The starting design is a 118-residue nanobody that sits against a helical surface of FliS, a flagellar protein from Sporosarcina, and reaches it with all three CDR loops. The structures and outcomes described here are a model's predictions, plausible but never measured.

Target sequence: MDVKKAAERYQQTNYATLSTIEYVLLLLNECLRYVDIAETAIRTEHKEELYEYISKTQHLLFELMAATNTQLEEGKRLSSFYAYLNQCLVGVRLNKEPEILEMVTQHFVDLIESWEVAKQKGRIEKYTTPWI

Starting nanobody: QVQLVETGGGLVQAGGSLRLSCATSGFTGYPIIEGWYRQAPGKERELVASIILFFVTDYADSVKGRFTISRDNAKNTISLEMNSLKPDDTAVYYCNIRLFGSGGEQNWGQGTQVTVSS

Predicted complex (target, then binder):
């Protein structure tokens, strides 16, 4: 399911079907998919595809920041981490360094795994945009 | 070099309280998991409390409601507030962090002894 379609469904069923954690995980999985495409584009020297998928990833990072409750210090820290990943992607756009893109990929893997653990613990919604 | 320095251990009577602190330094990344573990004589090291993804806390059942983990972002310290201590809480307590992008590599402190007398 692509992120735009998932976001539209989330808004339409805001109180019924998707938790905030599930929405964040959908965004993160899409980030991982986009960065994977960008990694291939950098290896095959497809410059326009590289820029396209870096931009798509950056837009999802801004959505992740918007979904984070920055009234809490922990939320500010999580939002700063998303901003850090965005800065790394700016660097990839400028210098086309595949090692930085690989590092970003690993960070998305780590994020997904951590949010899955958080989902199992059932405590995460107070640190993201409140779920109605 | 990642450095973890635990302080605050000692001898306390049952029912008492202690606060452990772990100063973290020597890295530029972000910790994905931060925690306190303990190892009693003749037992395996066990998780006591952790912070996951900056804010999700997890506690061992044996300490739930008595121990509180927290982080001071300005000082890069991880604290464990231990209340209503029992002789069974006697152990060496270790601080641990895992950094984003490290492949799950665990970084350990040298540990601090907590002894709870009856």
């Amino acid at each position: 399911m692509d992120v735009k379609k998932a976001a539209e469904r989330y808004q339409q069923t805001n109180y019924a079907t998707l938790s905030t954690i599930e929405y964040v995980l959908l965004l993160l999985n899409e980030c991982l998919r986009y960065v994977d495409i960008a990694e291939t584009a950098i290896r095959t020297e497809h410059k326009e595809e590289l820029y396209e998928y870096i931009s798509k990833t950056q837009h999802l990072l801004f959505e992740l920041m918007a979904a984070t409750n920055t009234q809490l210090e922990e939320g500010k820290r999580l939002s700063s981490f998303y901003a850090y990943l965005n800065q790394c992607l700016v660097g990839v756009r400028l210098n086309k360094e595949p090692e930085i893109l690989e590092m970003v990929t690993q960070h998305f893997v780590d994020l997904i795994e951590s949010w899955e653990v958080a989902k199992q613990k059932g405590r995460i919604e107070k640190y993201t945009t409140p779920w109605i | 070099q990642v450095q973890l320095v635990e302080t605050g251990g000692g001898l306390v009577q049952a029912g008492g309280s202690l606060r452990l602190s772990c100063a973290t330094s020597g890295f530029t990344g972000y910790p994905i998991i931060e925690g306190w573990y303990r190892q009693a004589p003749g037992k395996e090291r066990e998780l006591v409390a952790s912070i996951i993804l900056f804010f999700v806390t997890d506690y061992a059942d044996s300490v739930k409601g008595r121990f509180t983990i927290s982080r001071d972002n300005a000082k890069n310290t991880i604290s464990l507030e231990m209340n209503s201590l029992k002789p069974d809480d006697t152990a060496v307590y270790y601080c641990n962090i895992r950094l984003f992008g490290s492949g799950g590599e665990q970084n350990w402190g040298q540990g601090t002894q907590v002894t709870v007398s009856s």

Residues are numbered sequentially along each chain, not by an antibody scheme. In CDR1, Y30 lies against target F81 and Y84, P31 against target R77, and I32 against target D110 and S114. CDR2 lays a hydrophobic stretch, I52 to V56, over a target surface that includes L78, F81, S114, W115 and A118, and its D58 forms a salt bridge with target K121. In CDR3, F100 rests among target F81, H107, D110 and L111, while the backbone of G101 hydrogen-bonds to D110. Framework N73 hydrogen-bonds to target R77, which also lies near the like-charged framework R71.

Each trial makes a substitution in the current lead, the best design so far, beginning with this one.

## Trial 1: F54->I

The CDR2 substitution F54->I scores below the starting design. Binder F54 packs against target R77, L78 and F81, and with isoleucine in its place the nanobody has no reliably predicted pose. Isoleucine is still hydrophobic, so the loss probably concerns shape: a short, branched side chain cannot cover the same surface as a flat ring. F54 stays.

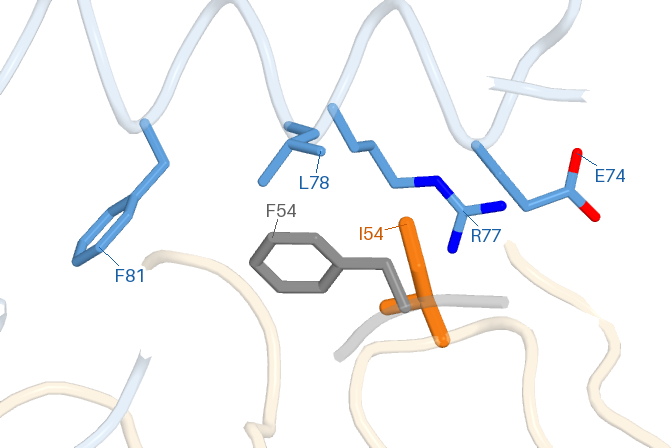
F54->I near target E74, R77, L78 and F81, with the old side chain in gray, the new one in orange and target residues in blue. Throughout, dashed lines are the polar contacts of just the one model drawn; only those that persist from model to model count as bonds in the text.

## Trial 2: F54->V

F54->V also scores below the starting design and is dropped. The model cannot place this variant with confidence, so there are no new contacts to inspect. Valine is smaller still than isoleucine, and the two results suggest that spanning target R77, L78 and F81 takes more than a greasy side chain.

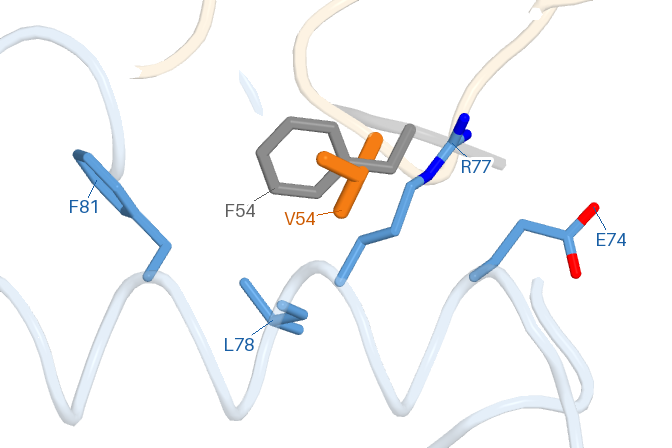
F54->V beside target E74, R77, L78 and F81.

## Trial 3: F100->I

In CDR3, F100->I scores below the starting design. The original ring touches target F81, H107, D110 and L111, whereas the isoleucine variant's pose is uncertain. Phenylalanine plausibly suits this site because it is broad enough to meet both the aromatic F81 and the aliphatic L111. The starting design remains the current lead.

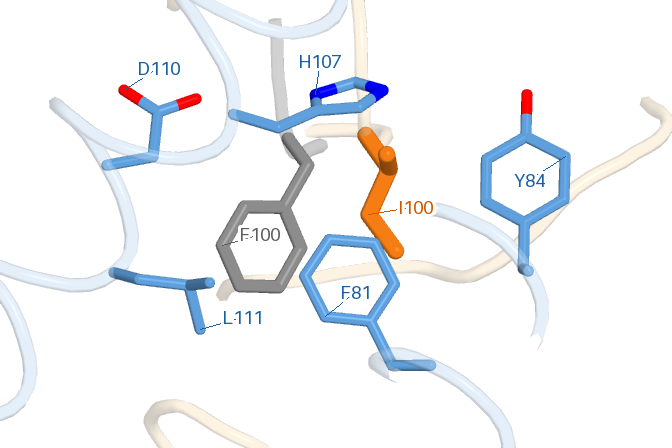
F100->I among target F81, Y84, H107, D110 and L111.

## Trial 4: P31->I

With P31->I in CDR1, the design scores above the current lead and replaces it. Proline rests against target R77, but isoleucine makes no lasting contact with the target, so the contacts do not explain the gain. One possibility is that removing proline's backbone constraint lets the loop settle more comfortably.

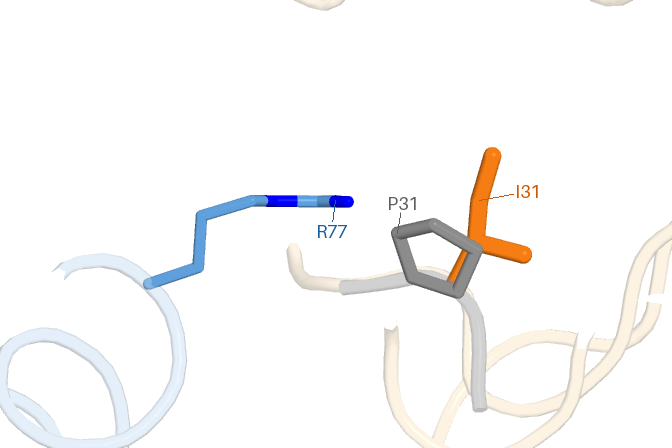
P31->I with target R77.

## Trial 5: G101->R

G101->R scores far below the current lead and is discarded. The backbone of this CDR3 glycine hydrogen-bonds to target D110, and the arginine variant yields no dependable pose. A positive charge near an aspartate looks attractive on paper. However, glycine fits tight spaces and unusual backbone angles, and a bulky replacement may disturb the loop before any salt bridge can form.

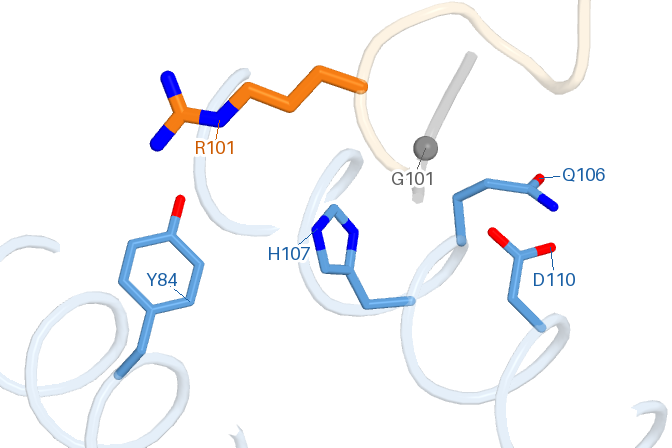
G101->R, with the variant laid onto the earlier design's pose, near target Y84, Q106, H107 and D110.

## Trial 6: F55->I

Back in CDR2, F55->I scores below the current lead. There, binder F55 lies against target E74, W115 and Y127, while isoleucine keeps only the contact with W115. The smaller side chain appears to preserve the hydrophobic center of the interaction but lacks the reach for its edges. F55 is retained.

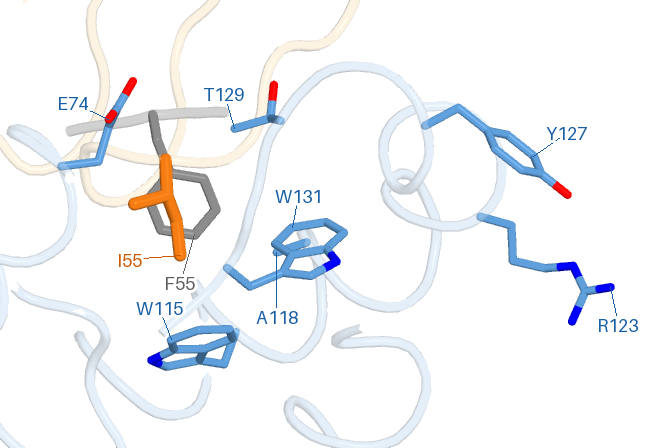
F55->I with surrounding target residues, including E74, W115, Y127 and W131.

## Trial 7: Y30->F

Y30->F scores about level with the current lead. Without its hydroxyl, this CDR1 ring still meets target F81 and Y84 and now touches S80 too. Elsewhere, binder F55 gains a contact with target W131. The added contacts bring no clear benefit, and the ring seems to matter more than the hydroxyl. The current lead keeps Y30.

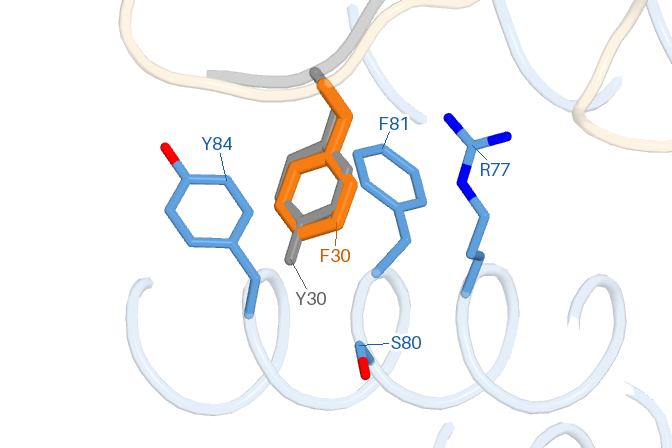
Y30->F beside target R77, S80, F81 and Y84.

## Trial 8: F55->N

F55->N puts the design far below the current lead, and it is set aside. Where phenylalanine packs against target E74, W115 and Y127, asparagine leaves the model unsure of the whole complex. Together with the milder loss from isoleucine, this suggests an order of preference at position 55: a large ring, then a smaller hydrophobe, then a small polar amide.

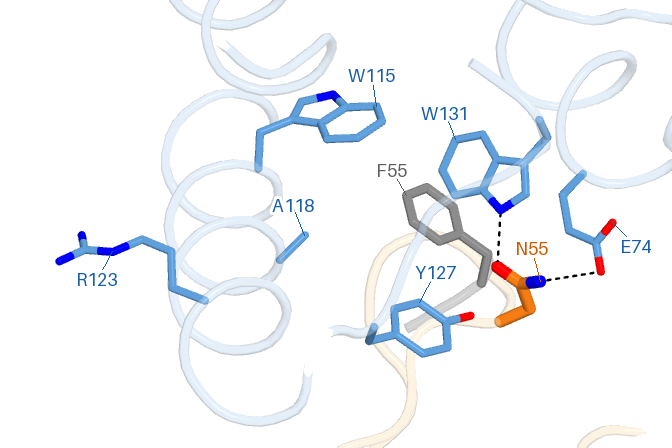
F55->N among target residues including E74, W115, Y127 and W131.

## Trial 9: I32->A

The CDR1 substitution I32->A scores far above the current lead. Isoleucine presses against target D110, whereas alanine only grazes target S114. The new contacts appear in the other loops: binder I52 meets target V117, binder F100 meets target S114, and the backbone of binder S102 hydrogen-bonds to target D110.

A reasonable inference is that isoleucine acts as a wedge, and trimming it lets CDR2 and CDR3 close onto the helix. A residue can touch the target and still be in the way. The current lead is now P31->I + I32->A.

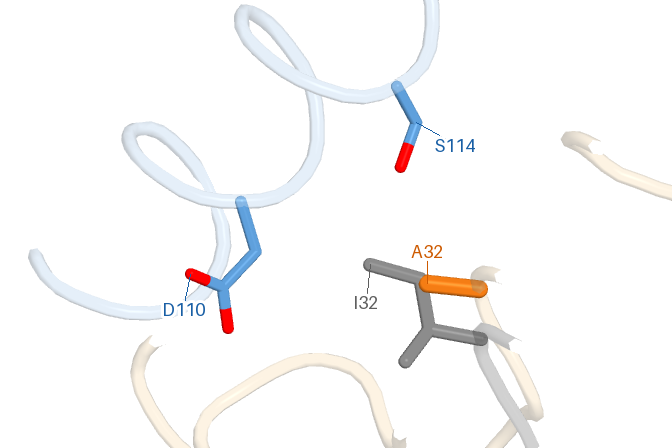
I32->A next to target D110 and S114.

## Trial 10: T57->E

T57->E scores roughly even with the current lead and is not carried forward. Although position 57 belongs to CDR2, neither threonine nor glutamate holds a contact with the target. The added charge probably has no partner to attract or repel.

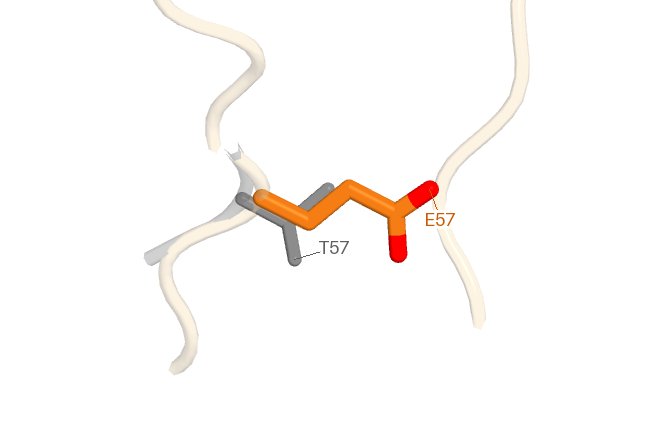
T57->E, with no target residue close enough to be drawn.

## Trial 11: A32->S

A32->S leaves the design about level with the current lead. Serine, like alanine, just brushes target S114. Binder F55 meanwhile trades its contacts with target I124 and Y127 for one with I132, with no evident net effect. Small size seems to count for more than polarity at position 32, and alanine stays.

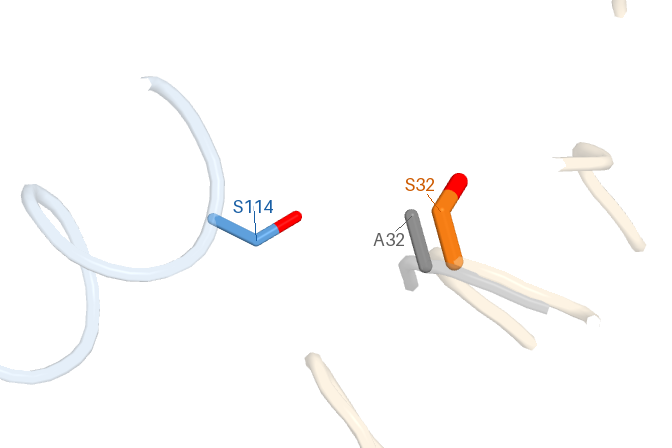
A32->S beside target S114.

## Trial 12: G104->V

In CDR3, G104->V scores far below the current lead. Glycine makes only glancing contact with target D110, and valine has no stable target contact. The larger changes are in its neighbors: binder S102 and G103 lose their backbone hydrogen bonds to D110, and binder F100 loses touch with target S114. A new hydrogen bond from binder Y30 to target S80 does not compensate. Valine's restricted backbone likely reshapes the loop, so G104 is kept.

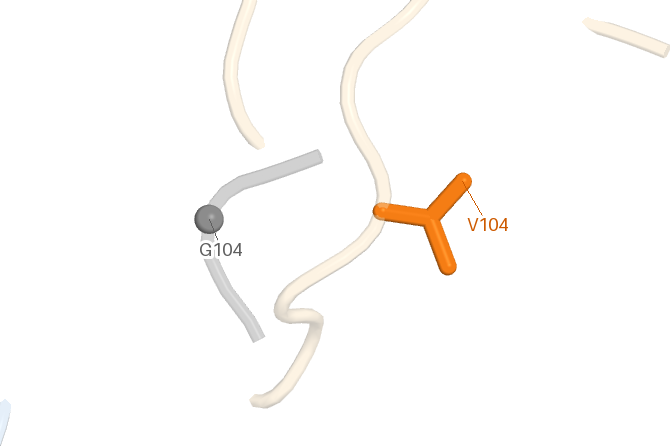
G104->V, with the old binder laid onto the new pose and no target residue close enough to be drawn.

## Trial 13: I33->H

I33->H scores above the current lead. Neither residue at this CDR1 position keeps a contact with the target. Elsewhere, binder F55 loses target I124 and Y127, and binder D58 comes near the like-charged target E125. These changes do not account for the improvement, which might arise within the nanobody itself. The current lead becomes P31->I + I32->A + I33->H.

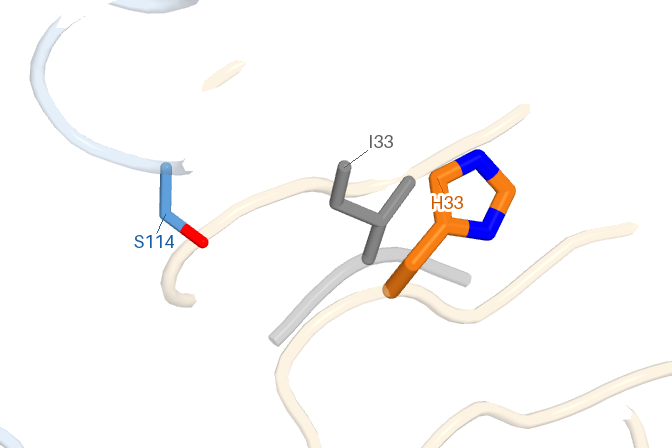
I33->H with target S114.

## Trial 14: D58->G

With D58->G in CDR2, the design scores below the current lead. Aspartate packs against target K121 and forms a salt bridge with it, while glycine scarcely reaches it. The substitution removes the possible repulsion from target E125, and binder F55 regains target I124 and Y127, but the salt bridge and its packing are apparently worth more. D58 remains.

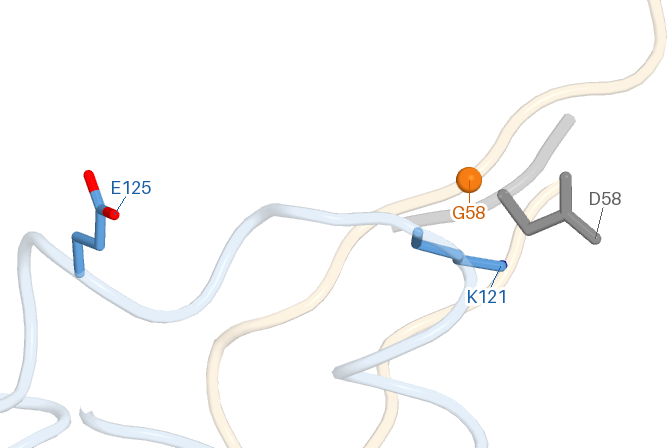
D58->G near target K121 and E125.

## Trial 15: F54->D

F54->D scores far below the current lead and is rejected. The ring that covers target R77, L78 and F81 is gone, and no trustworthy pose emerges. Aspartate could in principle pair with R77, but burying a charge beside leucine and phenylalanine is costly. As with isoleucine and valine, the result points to a need for a broad nonpolar surface here.

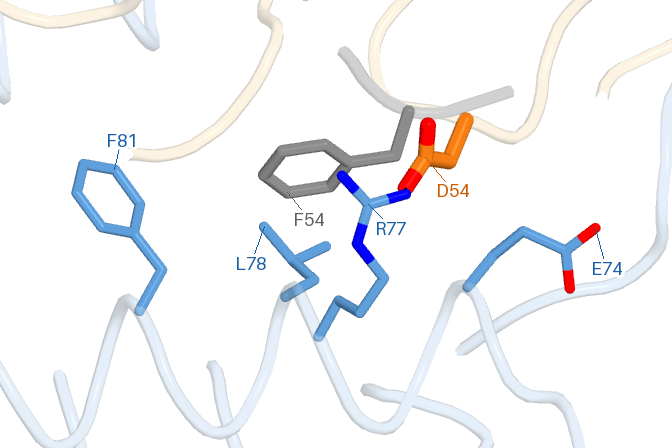
F54->D beside target E74, R77, L78 and F81.

## Trial 16: L53->S

L53->S, in the same loop, scores far below the current lead. Leucine packs against target S114 and W115, and serine replaces that packing with a hydrogen bond to S114. Binder F100 also loses target S114, and binder S102 loses its backbone bond to target D110. Binder Y30 gains a hydrogen bond to target S80 and binder D58 moves clear of target E125, but neither change rescues the design. Leucine's bulk seems to help seat CDR3 as well as its own loop, and L53 stays.

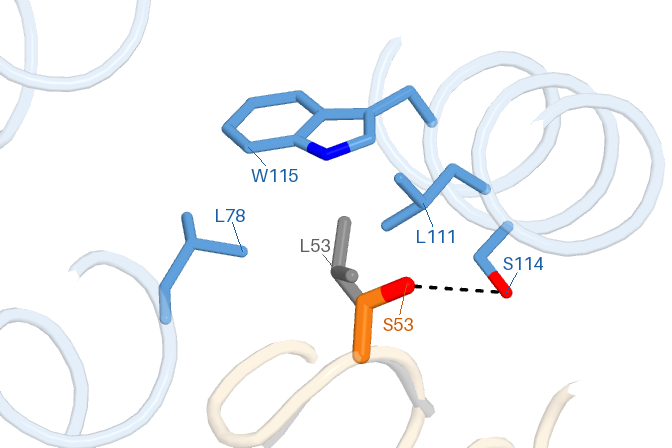
L53->S among target L78, L111, S114 and W115.

## The resulting design

The best design overall is P31->I + I32->A + I33->H, which scores far above the starting nanobody and has a confidently predicted interface.

Final sequence: QVQLVETGGGLVQAGGSLRLSCATSGFTGYIAHEGWYRQAPGKERELVASIILFFVTDYADSVKGRFTISRDNAKNTISLEMNSLKPDDTAVYYCNIRLFGSGGEQNWGQGTQVTVSS

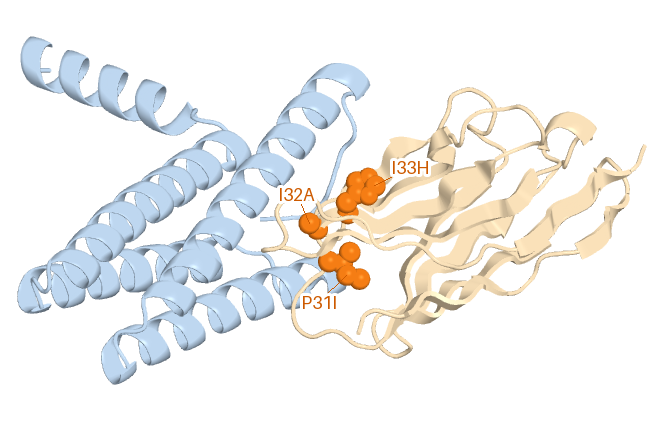
The whole final complex, with the target in pale blue, the binder in pale orange and the side chains that differ from the start as orange spheres.

## What FliS wants from a binder

The predictions favor large hydrophobic side chains against the target's helices: binder F54 on R77, L78 and F81, binder F100 on F81 and L111, and binder L53 and F55 on W115. Phenylalanine does better than every replacement tried at positions 54, 55 and 100. At binder position 30, either tyrosine or phenylalanine serves against target F81 and Y84.

Among polar interactions, they favor an aspartate at binder position 58 to pair with target K121, and a CDR3 that offers the backbone of G101, S102 and G103 to target D110, with glycine kept at 101 and 104. In CDR1, they favor a small residue at 32, either alanine or serine, along with isoleucine at 31 and histidine at 33, although those two help for reasons the contacts do not reveal.

The changes to avoid, by these predictions, are shrinking the aromatic anchors, putting small polar or charged residues at binder positions 53 to 55, removing the salt bridge, and adding bulk at position 32 or at glycines 101 and 104.